The target is the retrovirus-related Pol polyprotein from transposon TNT 1-94, from rosids.

Target sequence: MKKKYQGTTRAKRQQLQLLRSEFETLRMKSGELVTDYFSQTMAIVNKMRIHDNKTEDVTIVEKILRSMTPKFNFVVCSIGKSNDIDELSIDELQSSLLIHEHKINKQGK

Starting minibinder sequence: SPNEEELRELVERISSILREKGVDENEIKAFEELLLNPNDYLVNDAIAFLFRAMRKFDKETQKEAIEIMEEILKARQKIAAERAKKAKKQ

Predicted starting complex, target first:
Amino acid sequence: MKKKYQGTTRAKRQQLQLLRSEFETLRMKSGELVTDYFSQTMAIVNKMRIHDNKTEDVTIVEKILRSMTPKFNFVVCSIGKSNDIDELSIDELQSSLLIHEHKINKQGK
Amino acid sequence: SPNEEELRELVERISSILREKGVDENEIKAFEELLLNPNDYLVNDAIAFLFRAMRKFDKETQKEAIEIMEEILKARQKIAAERAKKAKKQ
């Protein structure tokens, strides 16, 4: 019983390390939609959390903000001006980015 | 150019705030280099650094720092537009 659980624990640690590497590497691509970026990011985050991940929402929010393409730079600043980043939820962040993406796309910018 | 001079002045203003609040000089220099680099992807790293550094500041100072960062982004946008115009005519 302990050998089985230790082997499972080792496999989970290896998978978690791969997921963390994928998370750190993933950035929003030029021309990518906010929804597509969030789908990819949250898929990784959800898998990490299944593997007993203790990553806080603020860490995920900061990574997302860092990963936005340059056309979102003003939006990223505006979010920081209007919110306490430590208390900002991932859902609130996505909603804010979607609203501003719509404005950017409507203006052809 | 006037826009490049404005950018340098704004970067100096925000760096002065960080220095007054006790941010490490090596980190401030790295932050300045990110903001003066024409690669817009490096700007995101500077913005993320600012958010982490200003957590310890009072709210008024946080607001001031973010407002200066917004002006930096505006100046950078003007510089990028100028360079794109010159590139088309060459």

All structures and binding outcomes here are computed predictions, not laboratory measurements.

Can you tell whether mutating the binder from Y to F at position 41 and R to E at position 52 affects binding?

Result: It seems to, as predicted binding weakens. Both sit in helix 3. F41 keeps tyrosine's contact with target P70, while E52 removes a positive charge near target R66 but finds no steady partner. These contacts don't explain the loss. The starting design remains the incumbent, the best so far.

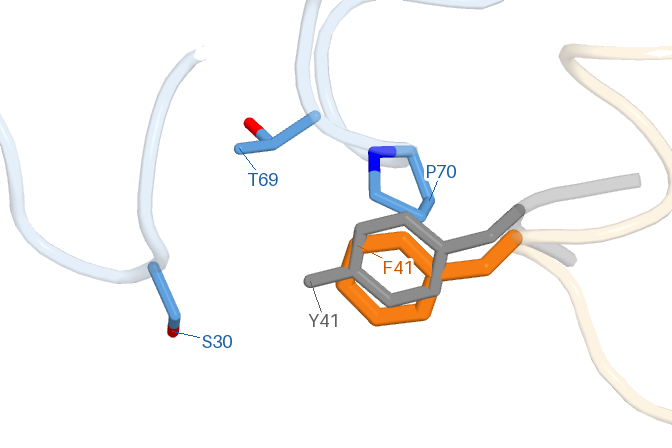
Y to F at position 41 near target S30, T69 and P70, with the old side chain gray, the new one orange and target residues blue. These views use one predicted model apiece and draw its polar contacts as dashes; the text counts only contacts that most of the models share.

What do R to K at position 52 and M to R at position 69 do to binding?

Result: They weaken predicted binding. K52 rests against target E62, and R69, in helix 4, adds a backbone hydrogen bond to methionine's contact with target C77. Binder F51 also changes partners, but no single cause stands out.

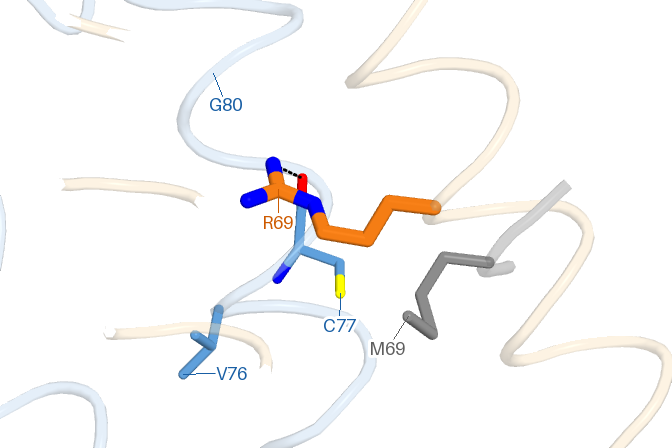
M to R at position 69, with target V76, C77 and G80.

Would a variant with Y to W at position 41 and L to F at position 73 bind more weakly than the incumbent, or more strongly?

Result: More weakly, by prediction. W41 spreads beyond target P70 to R27, M68 and T69. In helix 4, F73 reaches target C77, which binder I47 loses. Larger side chains can touch more without fitting better.

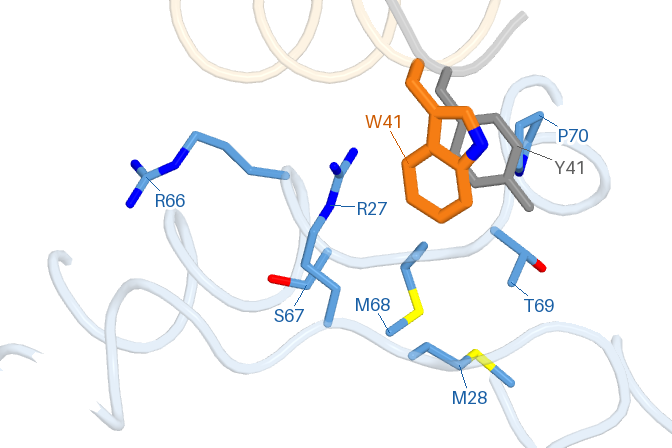
Y to W at position 41, with target R27, M68, T69 and P70.

Should D to I at position 40 with L to Y at position 73 be avoided?

Result: Yes, predicted binding drops sharply. I40 stays against target P70, and Y73 against target N73 and F74, but binder I47 and M69 both lose target C77. The ring may disturb nearby packing, though either mutation could be responsible.

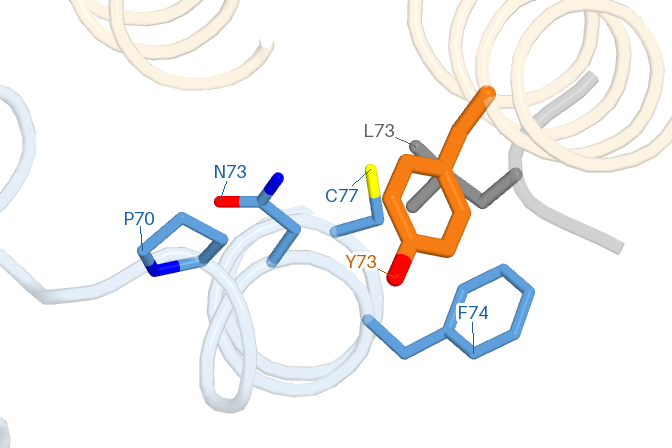
L to Y at position 73, with target P70, N73, F74 and C77.

Does Y to D at position 41 affect binding?

Result: It doesn't appear to in the prediction, so the incumbent stays. Tyrosine lies against target P70, whereas aspartate only grazes target R27 and P70, suggesting that the ring contributes little.

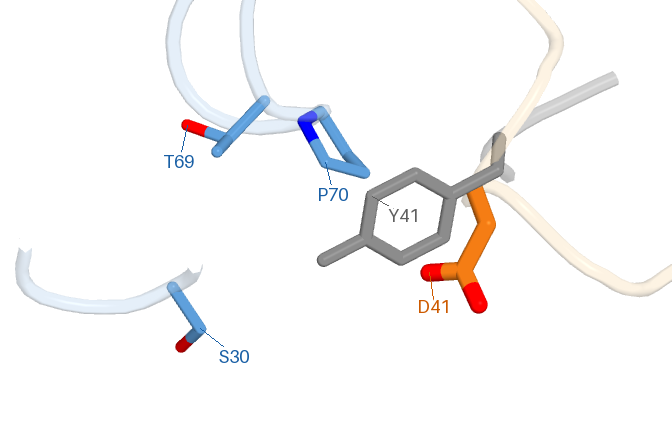
Y to D at position 41, with target S30, T69 and P70.

What does I to Q at position 66 do to binding?

Result: It weakens modelled binding. This helix 4 residue keeps its contact with target K81 and adds C77, but a polar amide may suit that surface less well than a hydrocarbon does.

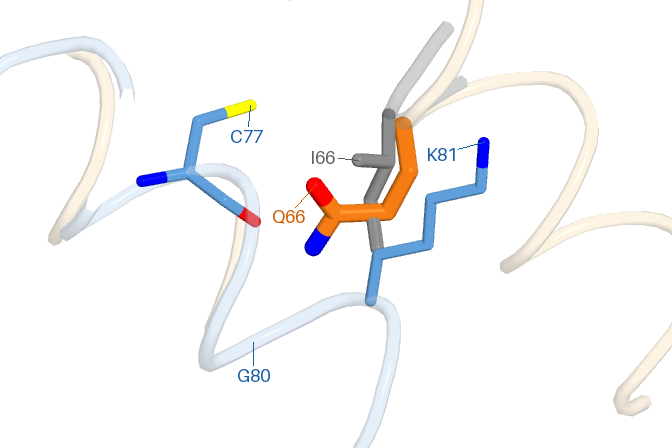
I to Q at position 66, with target C77, G80 and K81.

Would E to D at position 67 with Q to Y at position 77 make binding weaker or stronger?

Result: Probably neither; the predictions are roughly equal. In helix 4, D67 forms a salt bridge with target K81, which glutamate only brushes, while Y77 gives up glutamine's contact with target F74. Gain and loss may cancel, and the variant is set aside.

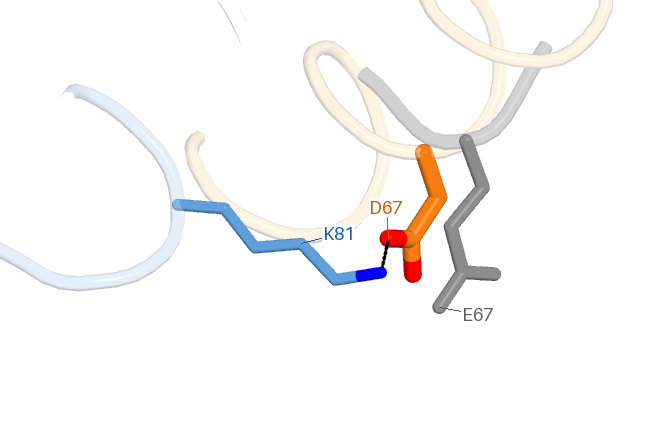
E to D at position 67, with target K81.

Should D to E at position 45 with E to D at position 67 be avoided?

Result: No, the pair boosts predicted binding, and this variant becomes the incumbent. The longer E45, in helix 3, settles against positively charged target R66, which aspartate hardly reaches. D67 again pairs with target K81, although binder R55 loses its salt bridge to target E62. Better placed acids plausibly help, but neither mutation is tested alone.

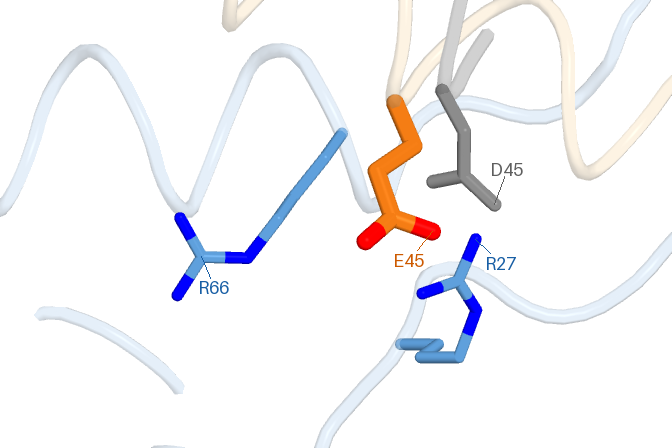
D to E at position 45, with target R27 and R66.

Can you tell whether F to V at position 51 with L to K at position 73 affects binding?

Result: It seems to: predicted binding falls steeply, and no reliable bound arrangement emerges. In the incumbent, F51 of helix 3 nestles against target L65, V76 and G80, and L73 against target N73 and F74. Shrinking one and charging the other probably strips away hydrophobic support.

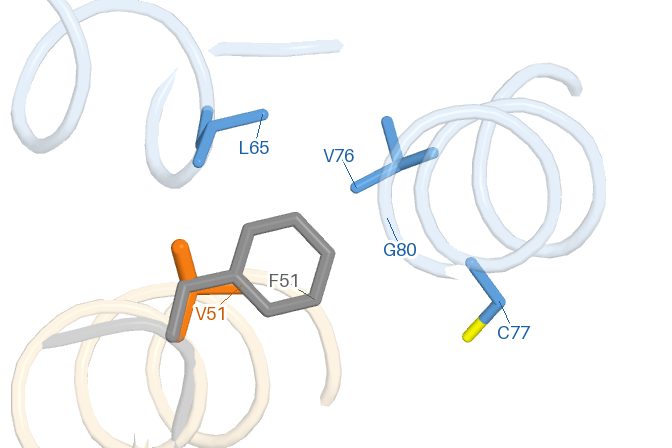
F to V at position 51, overlaid on the incumbent's pose, with target L65, V76, C77 and G80.

What do D to N at position 67 and E to K at position 70 do to binding?

Result: They greatly weaken computed binding. Both helix 4 acids lose their salt bridges to target K81. N67 still hydrogen-bonds to it, but K70 puts a like charge nearby, which likely outweighs a new hydrogen bond to target S78.

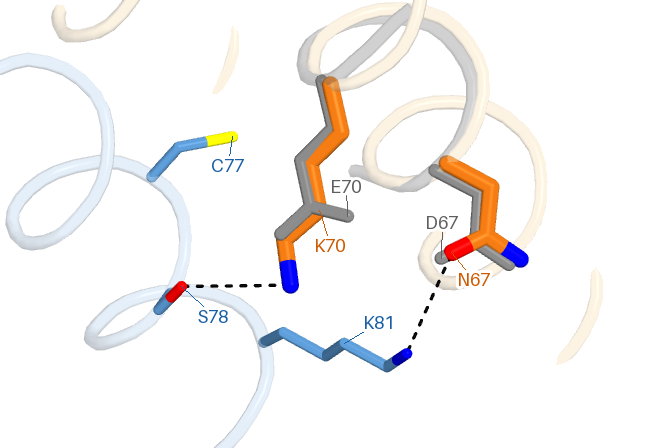
E to K at position 70 and D to N at position 67, with target C77, S78 and K81.

Would M to Q at position 54 with L to E at position 73 make binding weaker or stronger?

Result: Far weaker, by prediction, with no dependable placement of the binder. The incumbent's M54, in helix 3, touches target I85, and its L73 touches target N73 and F74. Polar replacements probably suit these largely nonpolar partners poorly.

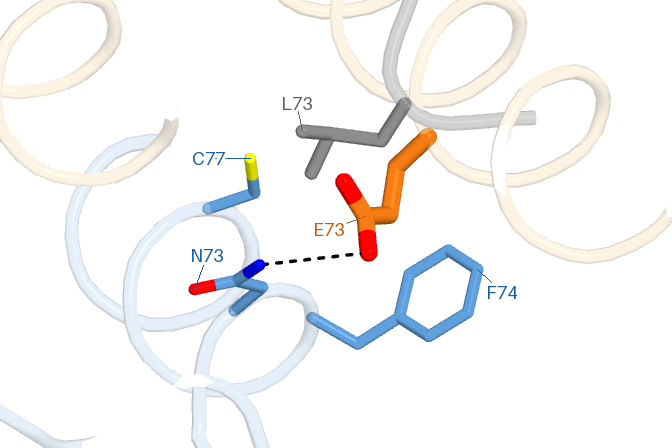
L to E at position 73, with target N73, F74 and C77.

Should L to F at position 73, on its own, be avoided?

Result: Yes, predicted binding drops sharply. F73 retains target N73 and F74 and adds C77, so the contacts alone don't explain it. Since every variant with a ring here fares worse, the site may be a poor fit for aromatic bulk.

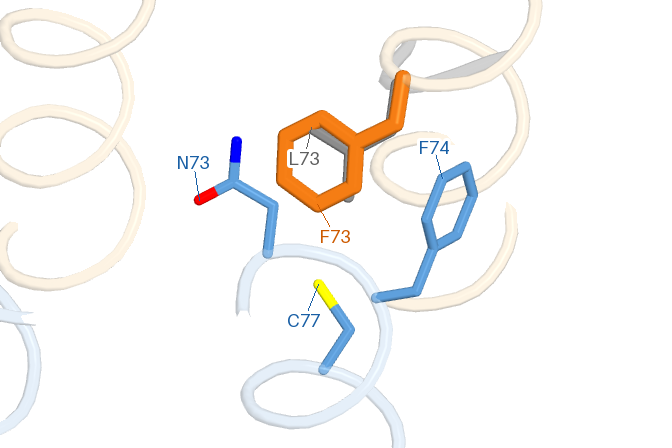
L to F at position 73, with target N73, F74 and C77.

Does I to N at position 47 affect binding?

Result: It seems to: predicted binding improves, and N47 is carried forward. In helix 3, isoleucine leans on target N73, V76 and C77. Asparagine keeps V76 and hydrogen-bonds to the target backbone at N73. Meanwhile binder F51 trades target V76 and G80 for V61, I85 and L88, and binder D67 loses its salt bridge. The new hydrogen bond and the ring's more hydrophobic surroundings may both help.

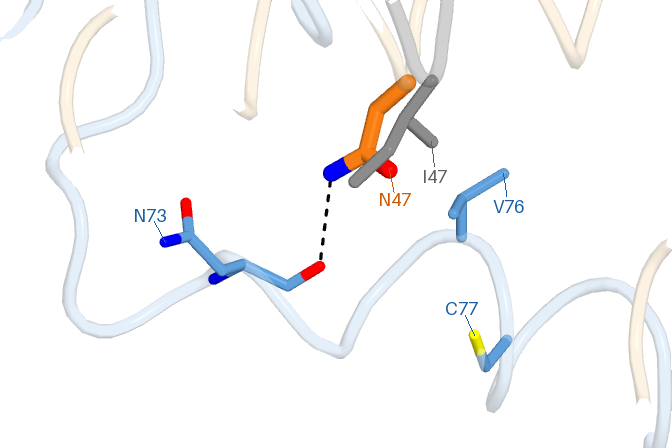
I to N at position 47, with target N73, V76 and C77.

What do Y to R at position 41 and R to Q at position 55 do to binding?

Result: They weaken predicted binding severely. R41 still meets target P70. In helix 3, Q55 touches target D86 but lacks arginine's contact with target V58 and its hydrogen bonds to the I85 and D86 backbone. Binder F51 also leaves target V61 and L88. Losing the hold on that loop is a plausible cause, though R41 may contribute.

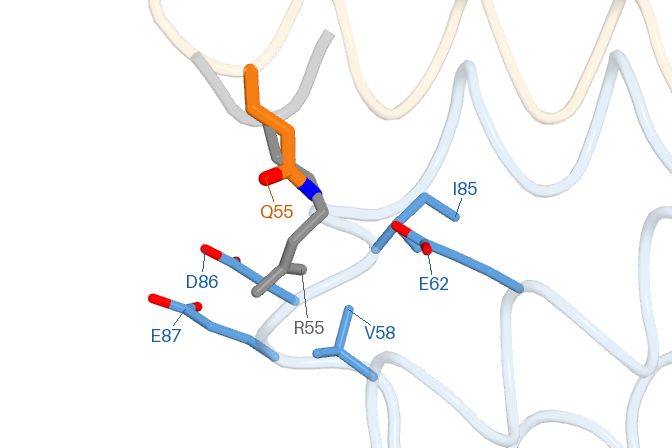
R to Q at position 55, with target V58, E62, I85 and D86.

Would a variant with Y to F at position 41 and F to K at position 51 bind more weakly or more strongly?

Result: Much more weakly, by prediction, and its position on the target is uncertain. Position 41, beside target P70, loses only a hydroxyl. The incumbent's F51 sits among target V58, V61, L65, I85 and L88, where burying a charge is probably costly.

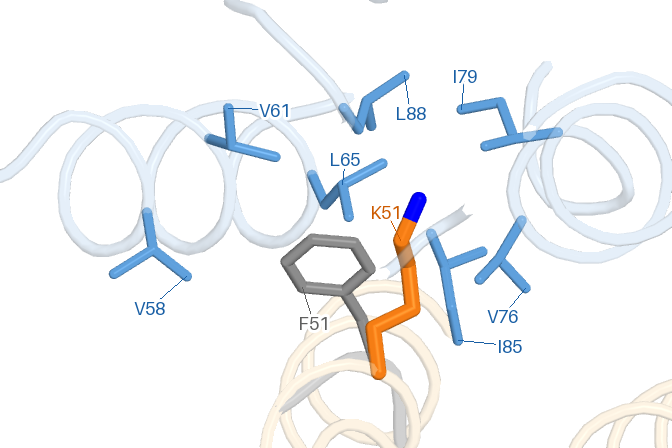
F to K at position 51, overlaid on the incumbent's pose, with target V58, V61, L65, I85 and L88.

Should I to L at position 66 be avoided?

Result: Not necessarily; it is predicted to be neutral, and the incumbent stays. Isoleucine contacts target C77, G80 and K81, and leucine only G80. Taken with the glutamine variant, this suggests that nonpolar character matters more here than reach.

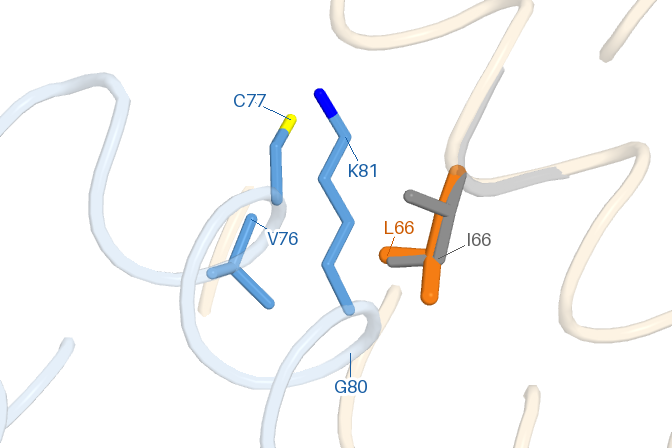
I to L at position 66, with target V76, C77, G80 and K81.

Can you tell whether M to I at position 54 with I to E at position 66 affects binding?

Result: It seems to: computed binding plunges, leaving no trustworthy model of the complex. Glutamate puts a charge where isoleucine covers target C77, G80 and K81, and branched I54 may fit target I85 less well than methionine. Their effects cannot be separated.

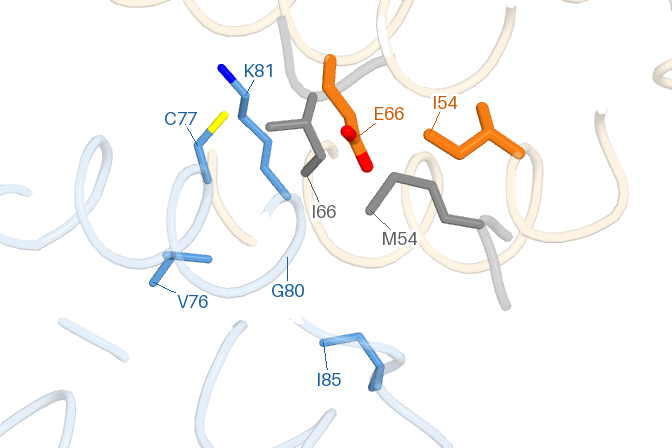
I to E at position 66 and M to I at position 54, with target C77, G80, K81 and I85.

What do R to V at position 52 and L to I at position 73 do to binding?

Result: Nothing notable; predicted binding holds steady, and neither is kept. V52 touches target E62 without the salt bridge arginine now makes, and I73 keeps target F74 while adding C77. That bridge looks dispensable, and a leucine-sized hydrocarbon seems acceptable at 73.

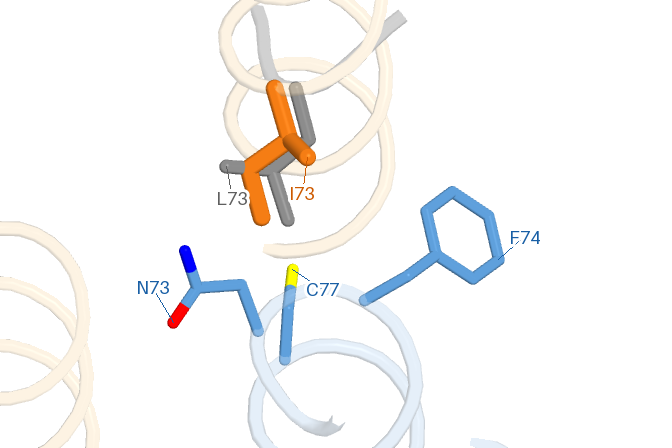
L to I at position 73, with target N73, F74 and C77.

Would N to A at position 44 with M to Q at position 69 make binding weaker or stronger?

Result: Stronger, by prediction, and both mutations are kept. A44, in helix 3, stays against target R66 but gives up asparagine's hydrogen bond to the target M68 backbone. Q69 only skims target C77, where methionine rests. Binder A48 gains target L65, so the helix may seat more closely, though the contacts don't clearly explain the gain.

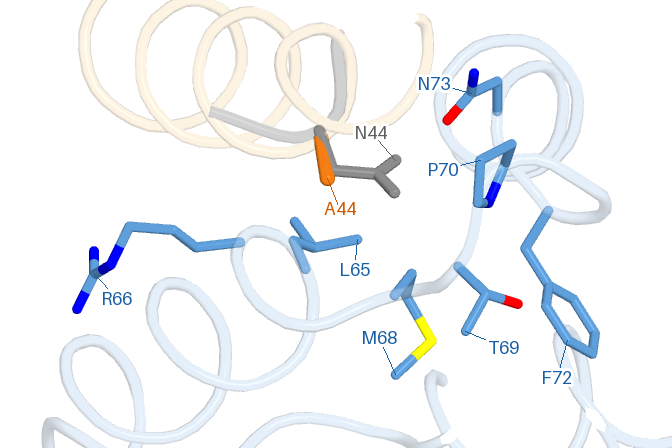
N to A at position 44, with target L65, R66, M68 and N73.

This variant is the best overall and is predicted to bind far better than the start. It carries N to A at 44, D to E at 45, I to N at 47, E to D at 67 and M to Q at 69.

Final sequence: SPNEEELRELVERISSILREKGVDENEIKAFEELLLNPNDYLVAEANAFLFRAMRKFDKETQKEAIDIQEEILKARQKIAAERAKKAKKQ

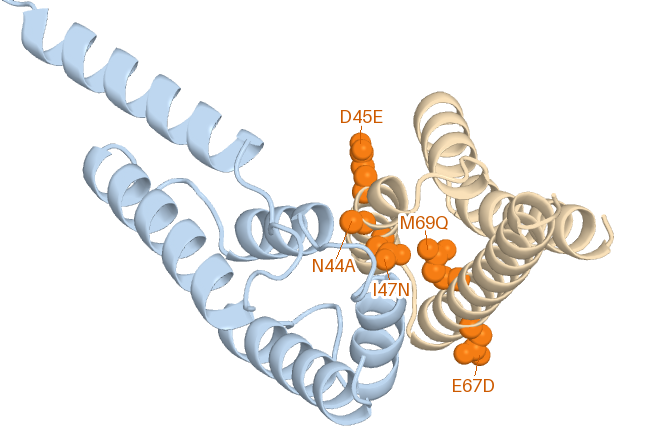
The final complex, with the target pale blue, the binder pale orange and side chains that differ from the start as orange spheres.

On binder helix 3, the predictions favor phenylalanine at 51 against target V61, L65, I85 and L88, with methionine nearby at 54. They also favor side chains that hydrogen-bond to the target backbone: asparagine at 47 for N73, and arginine at 55 for I85 and D86. Alanine at 44 and glutamate at 45 face target R66, though their support comes only from pairings with binder Q69 and D67, respectively.

On helix 4, the predictions favor leucine or isoleucine at 66, beside target G80, and at 73, beside target F74, along with acids at 67 and 70 near target K81. Binder positions 41 and 52 tolerate some changes, but no variant altering them comes out ahead. The clearest thing to avoid is an aromatic ring at 73. Largely on the evidence of paired mutations, the predictions also disfavor a small residue at 51, a charge at 51 or 73, a polar residue at 66, the loss of arginine at 55, and a positive charge beside target K81.